Engineer: The target is a Sel1 repeat family protein from Tamlana carrageenivorans.

Target sequence: MIIKLINEKNETNTLSISCRVSLSAQEQNLNCSYNIQEALFYLKGSSSVEKNTKKAIQYLKPCVSVGNIEAKLLLGHIYVNNTDNSIVKKGFKLIKEAAKEGNSLAAQKLGVLYKYGTGCNLNYQKAIKWFKKS

Starting minibinder: MSRALRELLDEARRRYSDPEIHAEADNLERQEERLAPADAELSRRFAREADAIIREFRRRYGGGPTAAEMLRALQLISASLARQLLEPFFRQQ

The predicted pose of the binder on its target:
């Protein structure tokens, strides 16, 4: 990961290259790394802070709306564990988007979703395909 | 917190008046303080990756990074922390 990020800086000039390549105003105004850190904190809870899935979703939704891959994976994870099938299908879609965008954890999760038919029709061949990409 | 990261955060707050740089430095310090007692192994792994990022940053911009270069270095370290928190979360699920 570090080598890839540094190489992209070298190939395109600097760490600030995403600002020069035309980041949206929304992306410039959001610190999605911070939001993901807060969401994970509330999903796990601690001895001093109770788990709070609603707060985690609140931190994740703005980052999903601006296309953040890790936020799509994490919100998708929350949604596929819902009892409402329509929400489960939304979660499947988010995880599939993150996997198509190259996220290895999302590819692994998508393989599991196809293996059990979670939010989709069960499909062992697609499961194997996505596990290989993870 | 690694010595290299502490020095970077102190420099960021001391040498730059930009509010976004101060916010990123404060956020990273807060998250590291929260991480160290909760998961010592992950804290050490994060410290190693942060040190590698800082070493490359210092090599490339050693004499005087611009505010934009400093901000992006802090953002890269924050993204590293987010990814490292994310991976074990899914292993435990």
């Amino acid at each position: 990961m570090i080598i890839k990020l540094i190489n992209e800086k070298n190939e395109t000039n600097t760490l600030s290259i995403s600002c020069r390549v035309s980041l949206s105003a929304q992306e410039q105004n959001l610190n999605c790394s911070y939001n993901i850190q807060e969401a994970l904190f509330y999903l796990k809870g601690s001895s001093s802070v109770e788990k709070n899935t609603k707060k985690a979703i609140q931190y994740l939704k703005p980052c999903v709306s601006v296309g953040n891959i890790e936020a799509k994976l994490l919100l998708g994870h929350i949604y596929v564990n819902n009892t409402d099938n329509s929400i489960v299908k939304k979660g499947f879609k988010l995880i599939k988007e993150a996997a198509k965008e190259g996220n290895s954890l999302a590819a692994q999760k998508l393989g599991v979703l196809y293996k059990y038919g979670t939010g989709c029709n069960l499909n062992y061949q697609k499961a194997i395909k996505w596990f290989k990409k993870s | 917190m690694s010595r290299a990261l502490r020095e970077l955060l102190d420099e960021a707050r001391r040498r730059y008046s930009d509010p976004e740089i101060h916010a990123e430095a404060d956020n990273l310090e807060r998250q590291e303080e929260r991480l160290a007692p909760a998961d010592a192994e992950l804290s050490r792994r994060f410290a190693r990756e942060a040190d590698a990022i800082i070493r490359e940053f210092r090599r490339r911009y050693g004499g005087g990074p611009t505010a934009a270069e400093m901000l992006r270095a802090l953002q890269l370290i924050s993204a590293s922390l987010a990814r490292q928190l994310l991976e074990p979360f899914f292993r435990q699920q």

Analyst: All structures and binding outcomes here are computed predictions, not measurements.

Engineer: The first round gives the binder serine in place of Asn27, glutamate in place of Arg34 and serine in place of Tyr61. Asn27 rests against target Tyr34, Arg34 forms a salt bridge with target Glu38 and touches Phe41, and Tyr61 has no lasting contact. What happens?

Analyst: Predicted affinity decreases sharply, and no reliable pose emerges. Setting a negative charge opposite target Glu38 is a plausible cause, though the changes can't be separated.

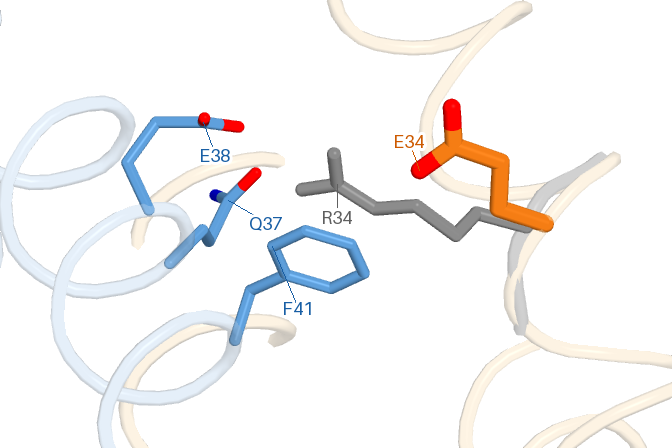
Glutamate in place of binder Arg34, overlaid on the earlier pose near target Gln37, Glu38 and Phe41, with old side chains gray, new ones orange and target residues blue. Throughout, dashed lines are the polar contacts of just the one model drawn; the text counts only contacts that most of the models share.

Engineer: Next, lysine in place of Gln31, leucine in place of Glu56 and valine in place of Arg72. Gln31 hydrogen-bonds to target Gln37 and Glu38, Glu56 has no regular partner, and Arg72 touches target Leu15.

Analyst: These are predicted to destabilize the complex greatly, leaving its arrangement uncertain. Lysine donates hydrogen bonds but cannot accept them as glutamine does, which may matter here.

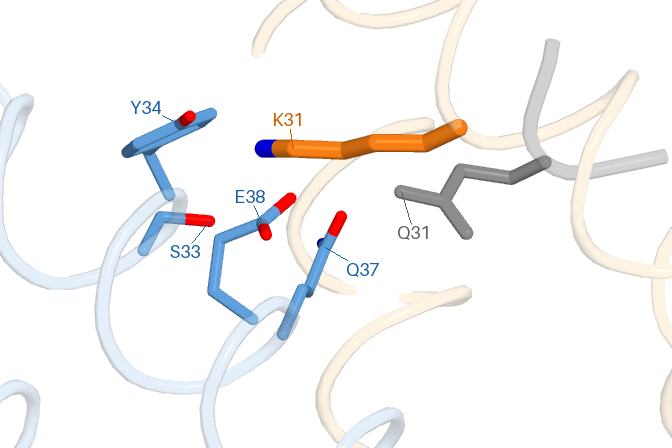
Lysine in place of binder Gln31, near target Tyr34, Gln37 and Glu38.

Engineer: What about valine in place of Ala82, threonine in place of Leu85 and proline in place of Phe90? On the target, Ala82 meets Ser33 and Ile36, Leu85 meets Gln37, and Phe90 meets Leu73, Leu74 and His77.

Analyst: Predicted affinity decreases steeply, with no dependable pose. All sit in the binder's fourth helix, which proline and beta-branched residues could weaken.

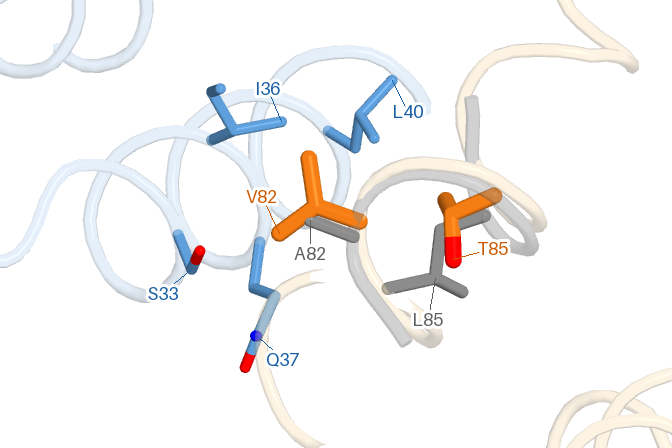
Valine in place of binder Ala82 and threonine in place of Leu85, overlaid on the earlier pose near target Ser33, Ile36 and Gln37.

Engineer: Now threonine in place of Glu69, threonine in place of Phe89 and asparagine in place of Gln93. Glu69 makes no lasting contact, Phe89 lies against target Leu40, Leu43, Leu74 and His77, and Gln93 touches that histidine.

Analyst: There is a large decrease in predicted affinity, and the binder's placement is unresolved. Threonine probably covers too little of that leucine-rich patch.

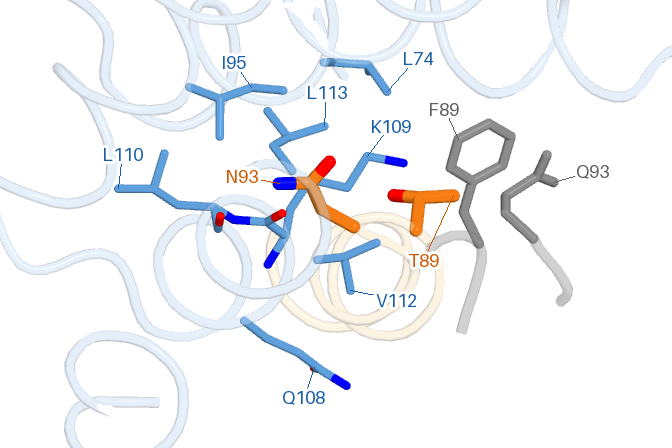
Threonine in place of binder Phe89 and asparagine in place of Gln93, overlaid on the earlier pose with target Leu74, Gln108 and Lys109.

Engineer: And phenylalanine in place of Arg30, methionine in place of Arg83 and leucine in place of Phe89? Arg30 hydrogen-bonds to target Tyr34, Arg83 touches target Met1, and Phe89 covers the leucine patch.

Analyst: The set is predicted to destabilize the complex severely, and yields no trustworthy pose. Losing either Arg30's hydrogen bond or the ring at binder position 89 could explain it.

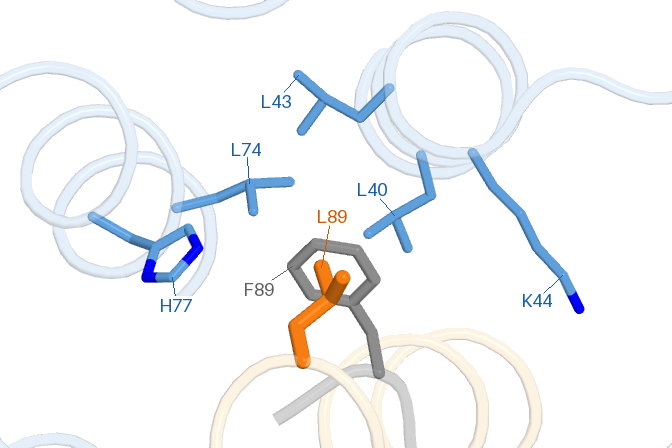
Leucine in place of binder Phe89, near target Leu40, Leu43, Leu74 and His77.

Engineer: Take glutamine in place of Glu24, which hydrogen-bonds to target Asn31, and tryptophan in place of Phe90, which sits against target Leu73, Leu74 and His77.

Analyst: Predicted affinity decreases greatly, without a settled pose. Glutamine can still hydrogen-bond, so I suspect the larger ring fits poorly, but neither change appears alone.

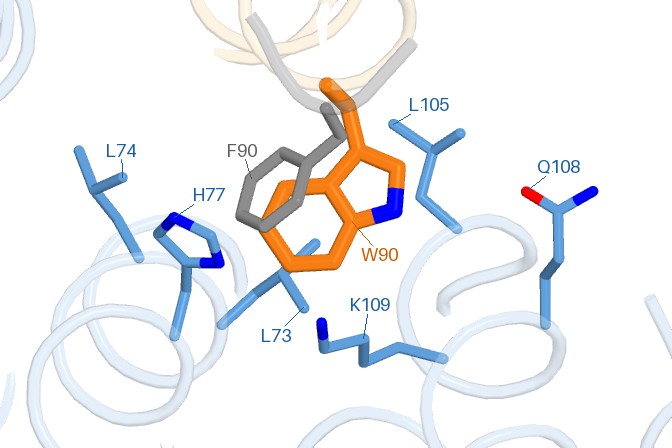
Tryptophan in place of binder Phe90, near target Leu73, Leu74, His77 and Leu105.

Engineer: How about methionine in place of Arg34, the partner of target Glu38 and Phe41, with serine in place of Ala82, beside target Ser33 and Ile36?

Analyst: The pair is predicted to destabilize the complex strongly, and the binder finds no clear position. Methionine cannot form the salt bridge, while serine's part is unknown.

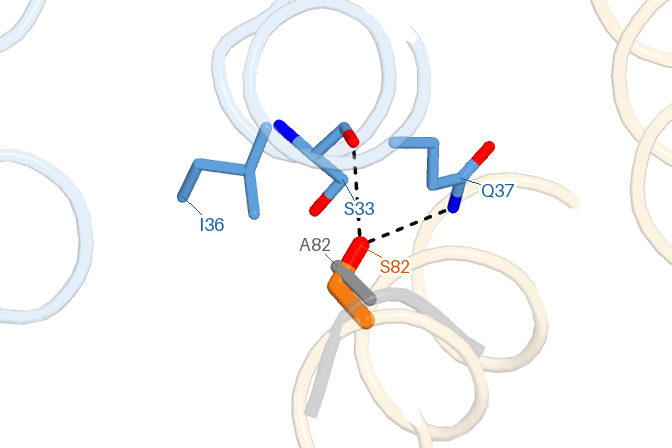
Serine in place of binder Ala82, near target Ser33, Ile36 and Gln37.

Engineer: Then comes alanine in place of Leu81, which leans on target Gln37, and glutamine in place of Phe90, the ring against target Leu73, Leu74 and His77.

Analyst: A steep decrease in predicted affinity follows, with no credible pose. Both changes remove hydrophobic surface, likely weakening the fourth helix's hold.

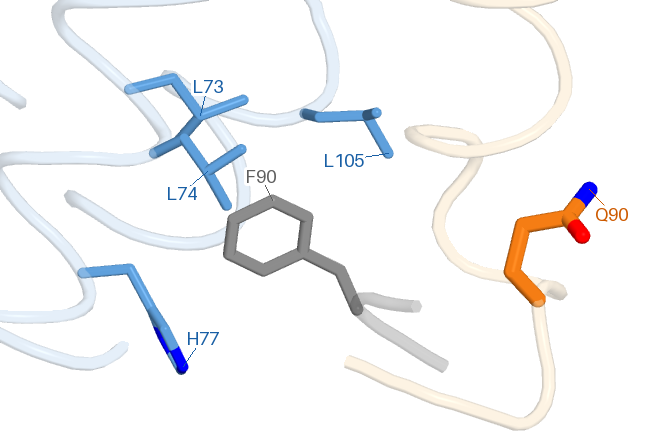
Glutamine in place of binder Phe90, overlaid on the earlier pose near target Leu73, Leu74 and His77.

Engineer: Consider phenylalanine in place of Ala82, valine in place of Glu87 and isoleucine in place of Phe89. The old residues touch target Ser33 and Ile36, target Leu105, and the leucine patch, respectively.

Analyst: Predicted affinity decreases heavily, and the pose is undetermined. A ring may crowd binder position 82, while isoleucine may underfill the space at 89. The starting design remains the running best.

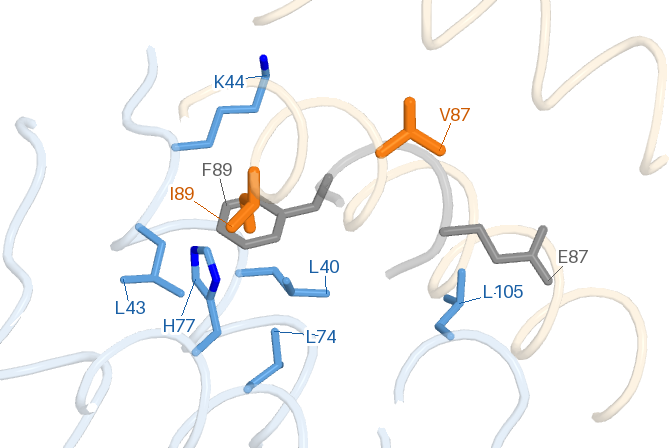
Isoleucine in place of binder Phe89 and valine in place of Glu87, near target Leu40, Leu43, Leu74 and Leu105.

Engineer: What of histidine in place of Tyr61, which has no regular target partner, and tryptophan in place of Phe89, on target Leu40, Leu43, Leu74 and His77?

Analyst: Predicted affinity increases greatly, and both changes enter the running best. Trp89 keeps those contacts and reaches target Lys44. The pose shifts, with binder Phe90 leaving target Leu74 for Leu105 and Lys109. His61 still has no lasting contact, so broader coverage by tryptophan is the likelier explanation, though it isn't isolated.

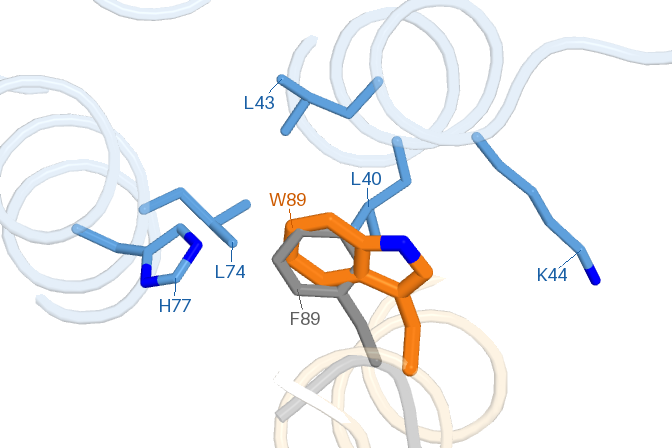
Tryptophan in place of binder Phe89, near target Leu40, Leu43, Lys44, Leu74 and His77.

Engineer: On that design, try methionine in place of Arg34 and glutamate in place of Leu76. Arg34 pairs with target Glu38 and touches Phe41, while Leu76 now has no consistent contact.

Analyst: This is predicted to destabilize the complex greatly. Met34 keeps target Phe41 but loses the salt bridge, and as the binder shifts, its Ser78 loses a hydrogen bond to target Gln37. Every variant lacking Arg34 fares badly, suggesting its charge matters, though other changes always accompany its loss.

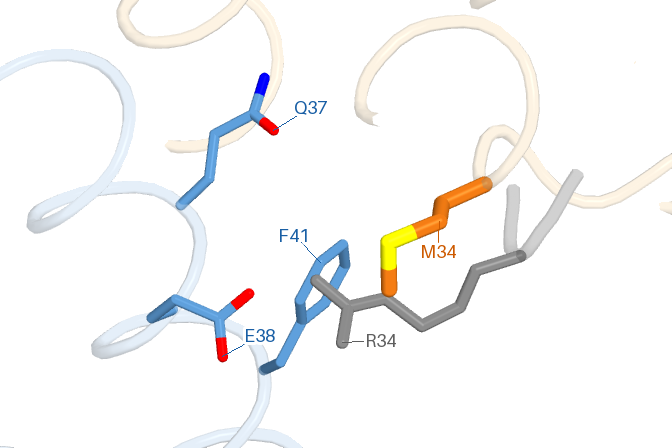
Methionine in place of binder Arg34, near target Gln37, Glu38 and Phe41.

Engineer: Next are tyrosine in place of Glu24, serine in place of Ala82 and alanine in place of Pro88. Glu24 hydrogen-bonds to target Asn31, Ala82 touches target Ser33 and Ile36, and Pro88 has no regular partner.

Analyst: Predicted affinity clearly increases, and all three carry forward. Tyr24 both hydrogen-bonds to target Asn31 and rests against it. Ser82 hydrogen-bonds to target Gln37 and the backbone of Ser33, so a small hydroxyl seems to suit this polar spot, and its earlier loss may reflect the accompanying methionine. Ala88 has no steady contact but may regularize the helix. In the shifted pose, binder Ser78 bonds to target Ser33 and Phe90 regains target Leu74, while binder Gln31 loses its bond to target Gln37. No single change can take the credit.

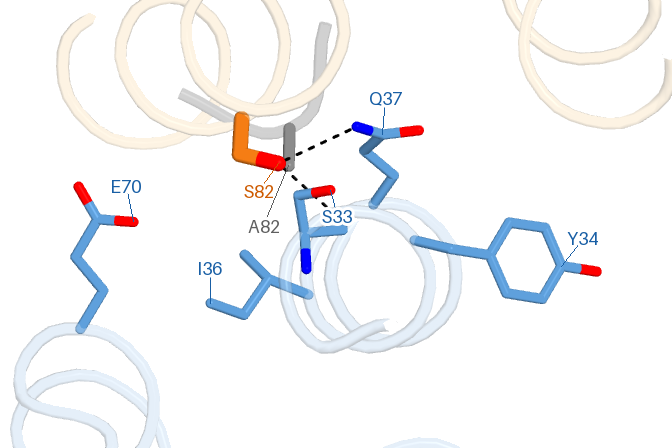
Serine in place of binder Ala82, near target Ser33, Ile36 and Gln37.

Engineer: From there, what about tyrosine in place of Leu85, which lies against target Gln37, and methionine in place of Gln93, which touches target His77?

Analyst: Predicted affinity decreases sharply. Tyr85 moves to target Leu40, and Met93 stays on target His77. The binder shifts, gaining a bond from its Asn27 to target Gln37, but its Tyr24 and Phe90 lose packing against target Asn31 and Leu105, respectively. Those losses may outweigh the gain.

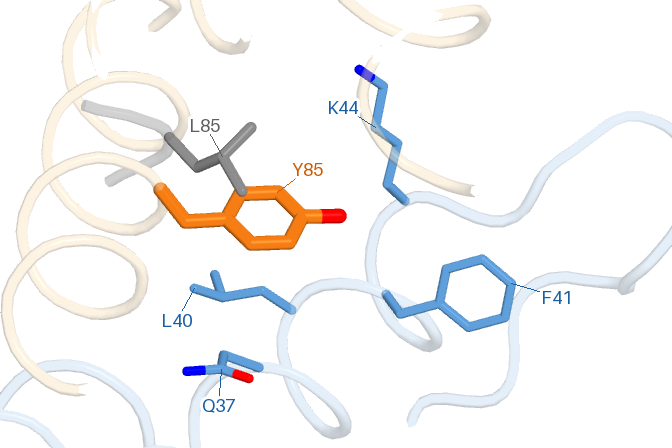
Tyrosine in place of binder Leu85, near target Gln37, Leu40, Phe41 and Lys44.

Engineer: And phenylalanine in place of Leu85, that neighbor of target Gln37, with aspartate in place of Glu87, which only grazes target Leu105?

Analyst: Predicted affinity is essentially unchanged, so the running best stands. Phe85 reaches target Leu40, Phe41 and Lys44, and Asp87 stays marginal. Binder Gln31 gains contacts, but binder Leu86 loses target Leu40 and Leu74, and Arg30 loses its bond to target Tyr34, so the effects may cancel. A ring evidently fits at 85, which points to tyrosine's hydroxyl or Met93 in the previous round.

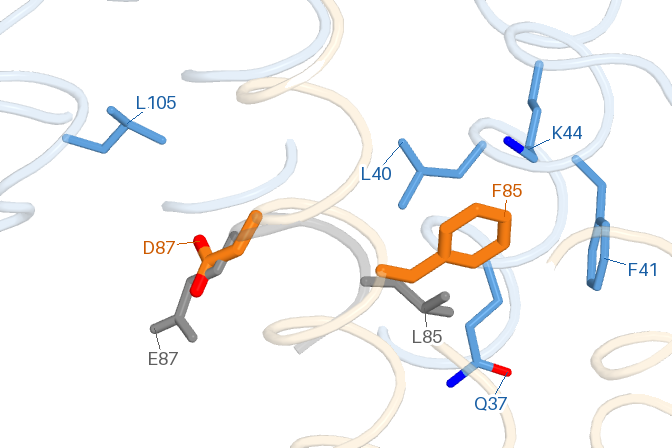
Phenylalanine in place of binder Leu85 and aspartate in place of Glu87, near target Leu40, Phe41, Lys44 and Leu105.

Engineer: Now valine in place of Gln31, methionine in place of Ala79 and phenylalanine in place of Leu81. Gln31 hydrogen-bonds to target Glu38, both it and Leu81 touch target Gln37, and Ala79 skims target Ser33.

Analyst: These are predicted to destabilize the complex appreciably. Val31 keeps target Gln37 but cannot bond to Glu38, and Met79 and Phe81 make only glancing contact. The pose shifts, binder Ser82 loses its hydrogen bonds, and Phe90 leaves target Leu105. A disrupted polar network is the likely cost.

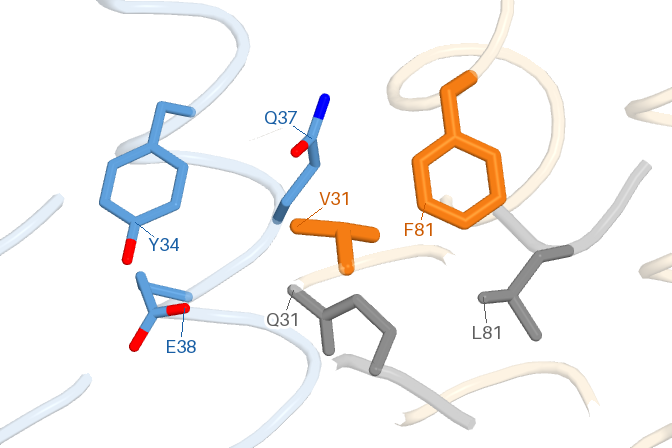
Valine in place of binder Gln31 and phenylalanine in place of Leu81, near target Tyr34, Gln37 and Glu38.

Engineer: How about arginine in place of Glu20, aspartate in place of Ser82 and aspartate in place of Glu87? Ser82 bonds to target Ser33 and Gln37, while Glu20 and Glu87 just brush target Gln28 and Leu105, respectively.

Analyst: Predicted affinity decreases greatly. Arg20 grazes target Gln26, Asp87 remains peripheral, and Asp82 bonds to target Ser33 and Gln37, though no longer to the backbone. The binder shifts, its Tyr24 trading target Asn31 for Leu30 and its Asn27 leaving target Tyr34. Asp87 also appears in the neutral round, so suspicion falls on Arg20 or on burying a charge at 82.

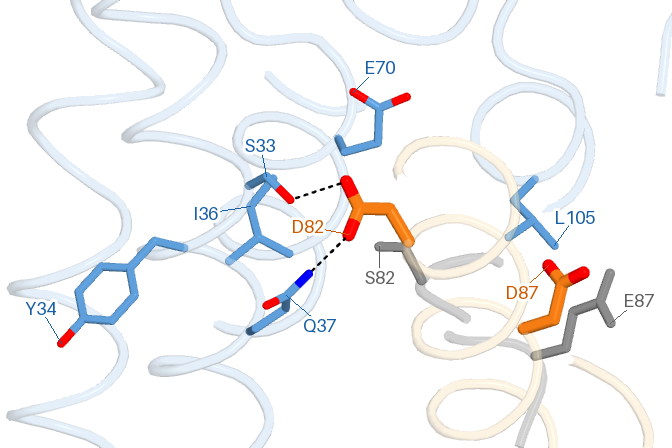
Aspartate in place of binder Ser82 and of Glu87, near target Ser33, Gln37, Glu70 and Leu105.

Engineer: Which design comes out best overall?

Analyst: The one carrying Tyr24, His61, Ser82, Ala88 and Trp89. Its predicted affinity is far above the start's, and its interface is modelled with confidence.

Final sequence: MSRALRELLDEARRRYSDPEIHAYADNLERQEERLAPADAELSRRFAREADAIIREFRRRHGGGPTAAEMLRALQLISASLSRQLLEAWFRQQ

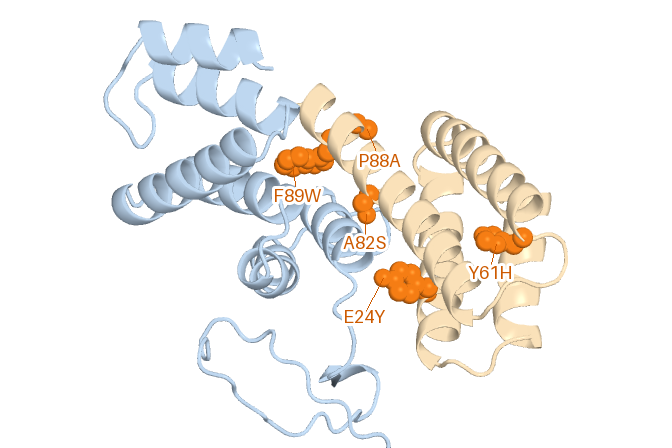
The whole final complex, with the target pale blue, the binder pale orange and side chains that differ from the start as orange spheres.

Engineer: So what does this target want from a binder?

Analyst: The predictions favor large hydrophobic side chains on the binder's fourth helix, with Leu86, Trp89 and Phe90 covering the target surface around Leu40, Leu43, Leu73, Leu74 and Leu105. Nearby, they favor small hydroxyls at binder 78 and 82 for target Ser33 and Gln37, flanked by leucines at 81 and 85. On the second helix, they favor Arg34 and Gln31 facing target Glu38, Asn27 and Arg30 at target Tyr34, and Tyr24 at target Asn31.

They disfavor designs that remove the positive charge at binder 34, shrink 89, replace Phe90, or put bulk or charge at 82. Since changes always come in groups, each of these preferences is an inference.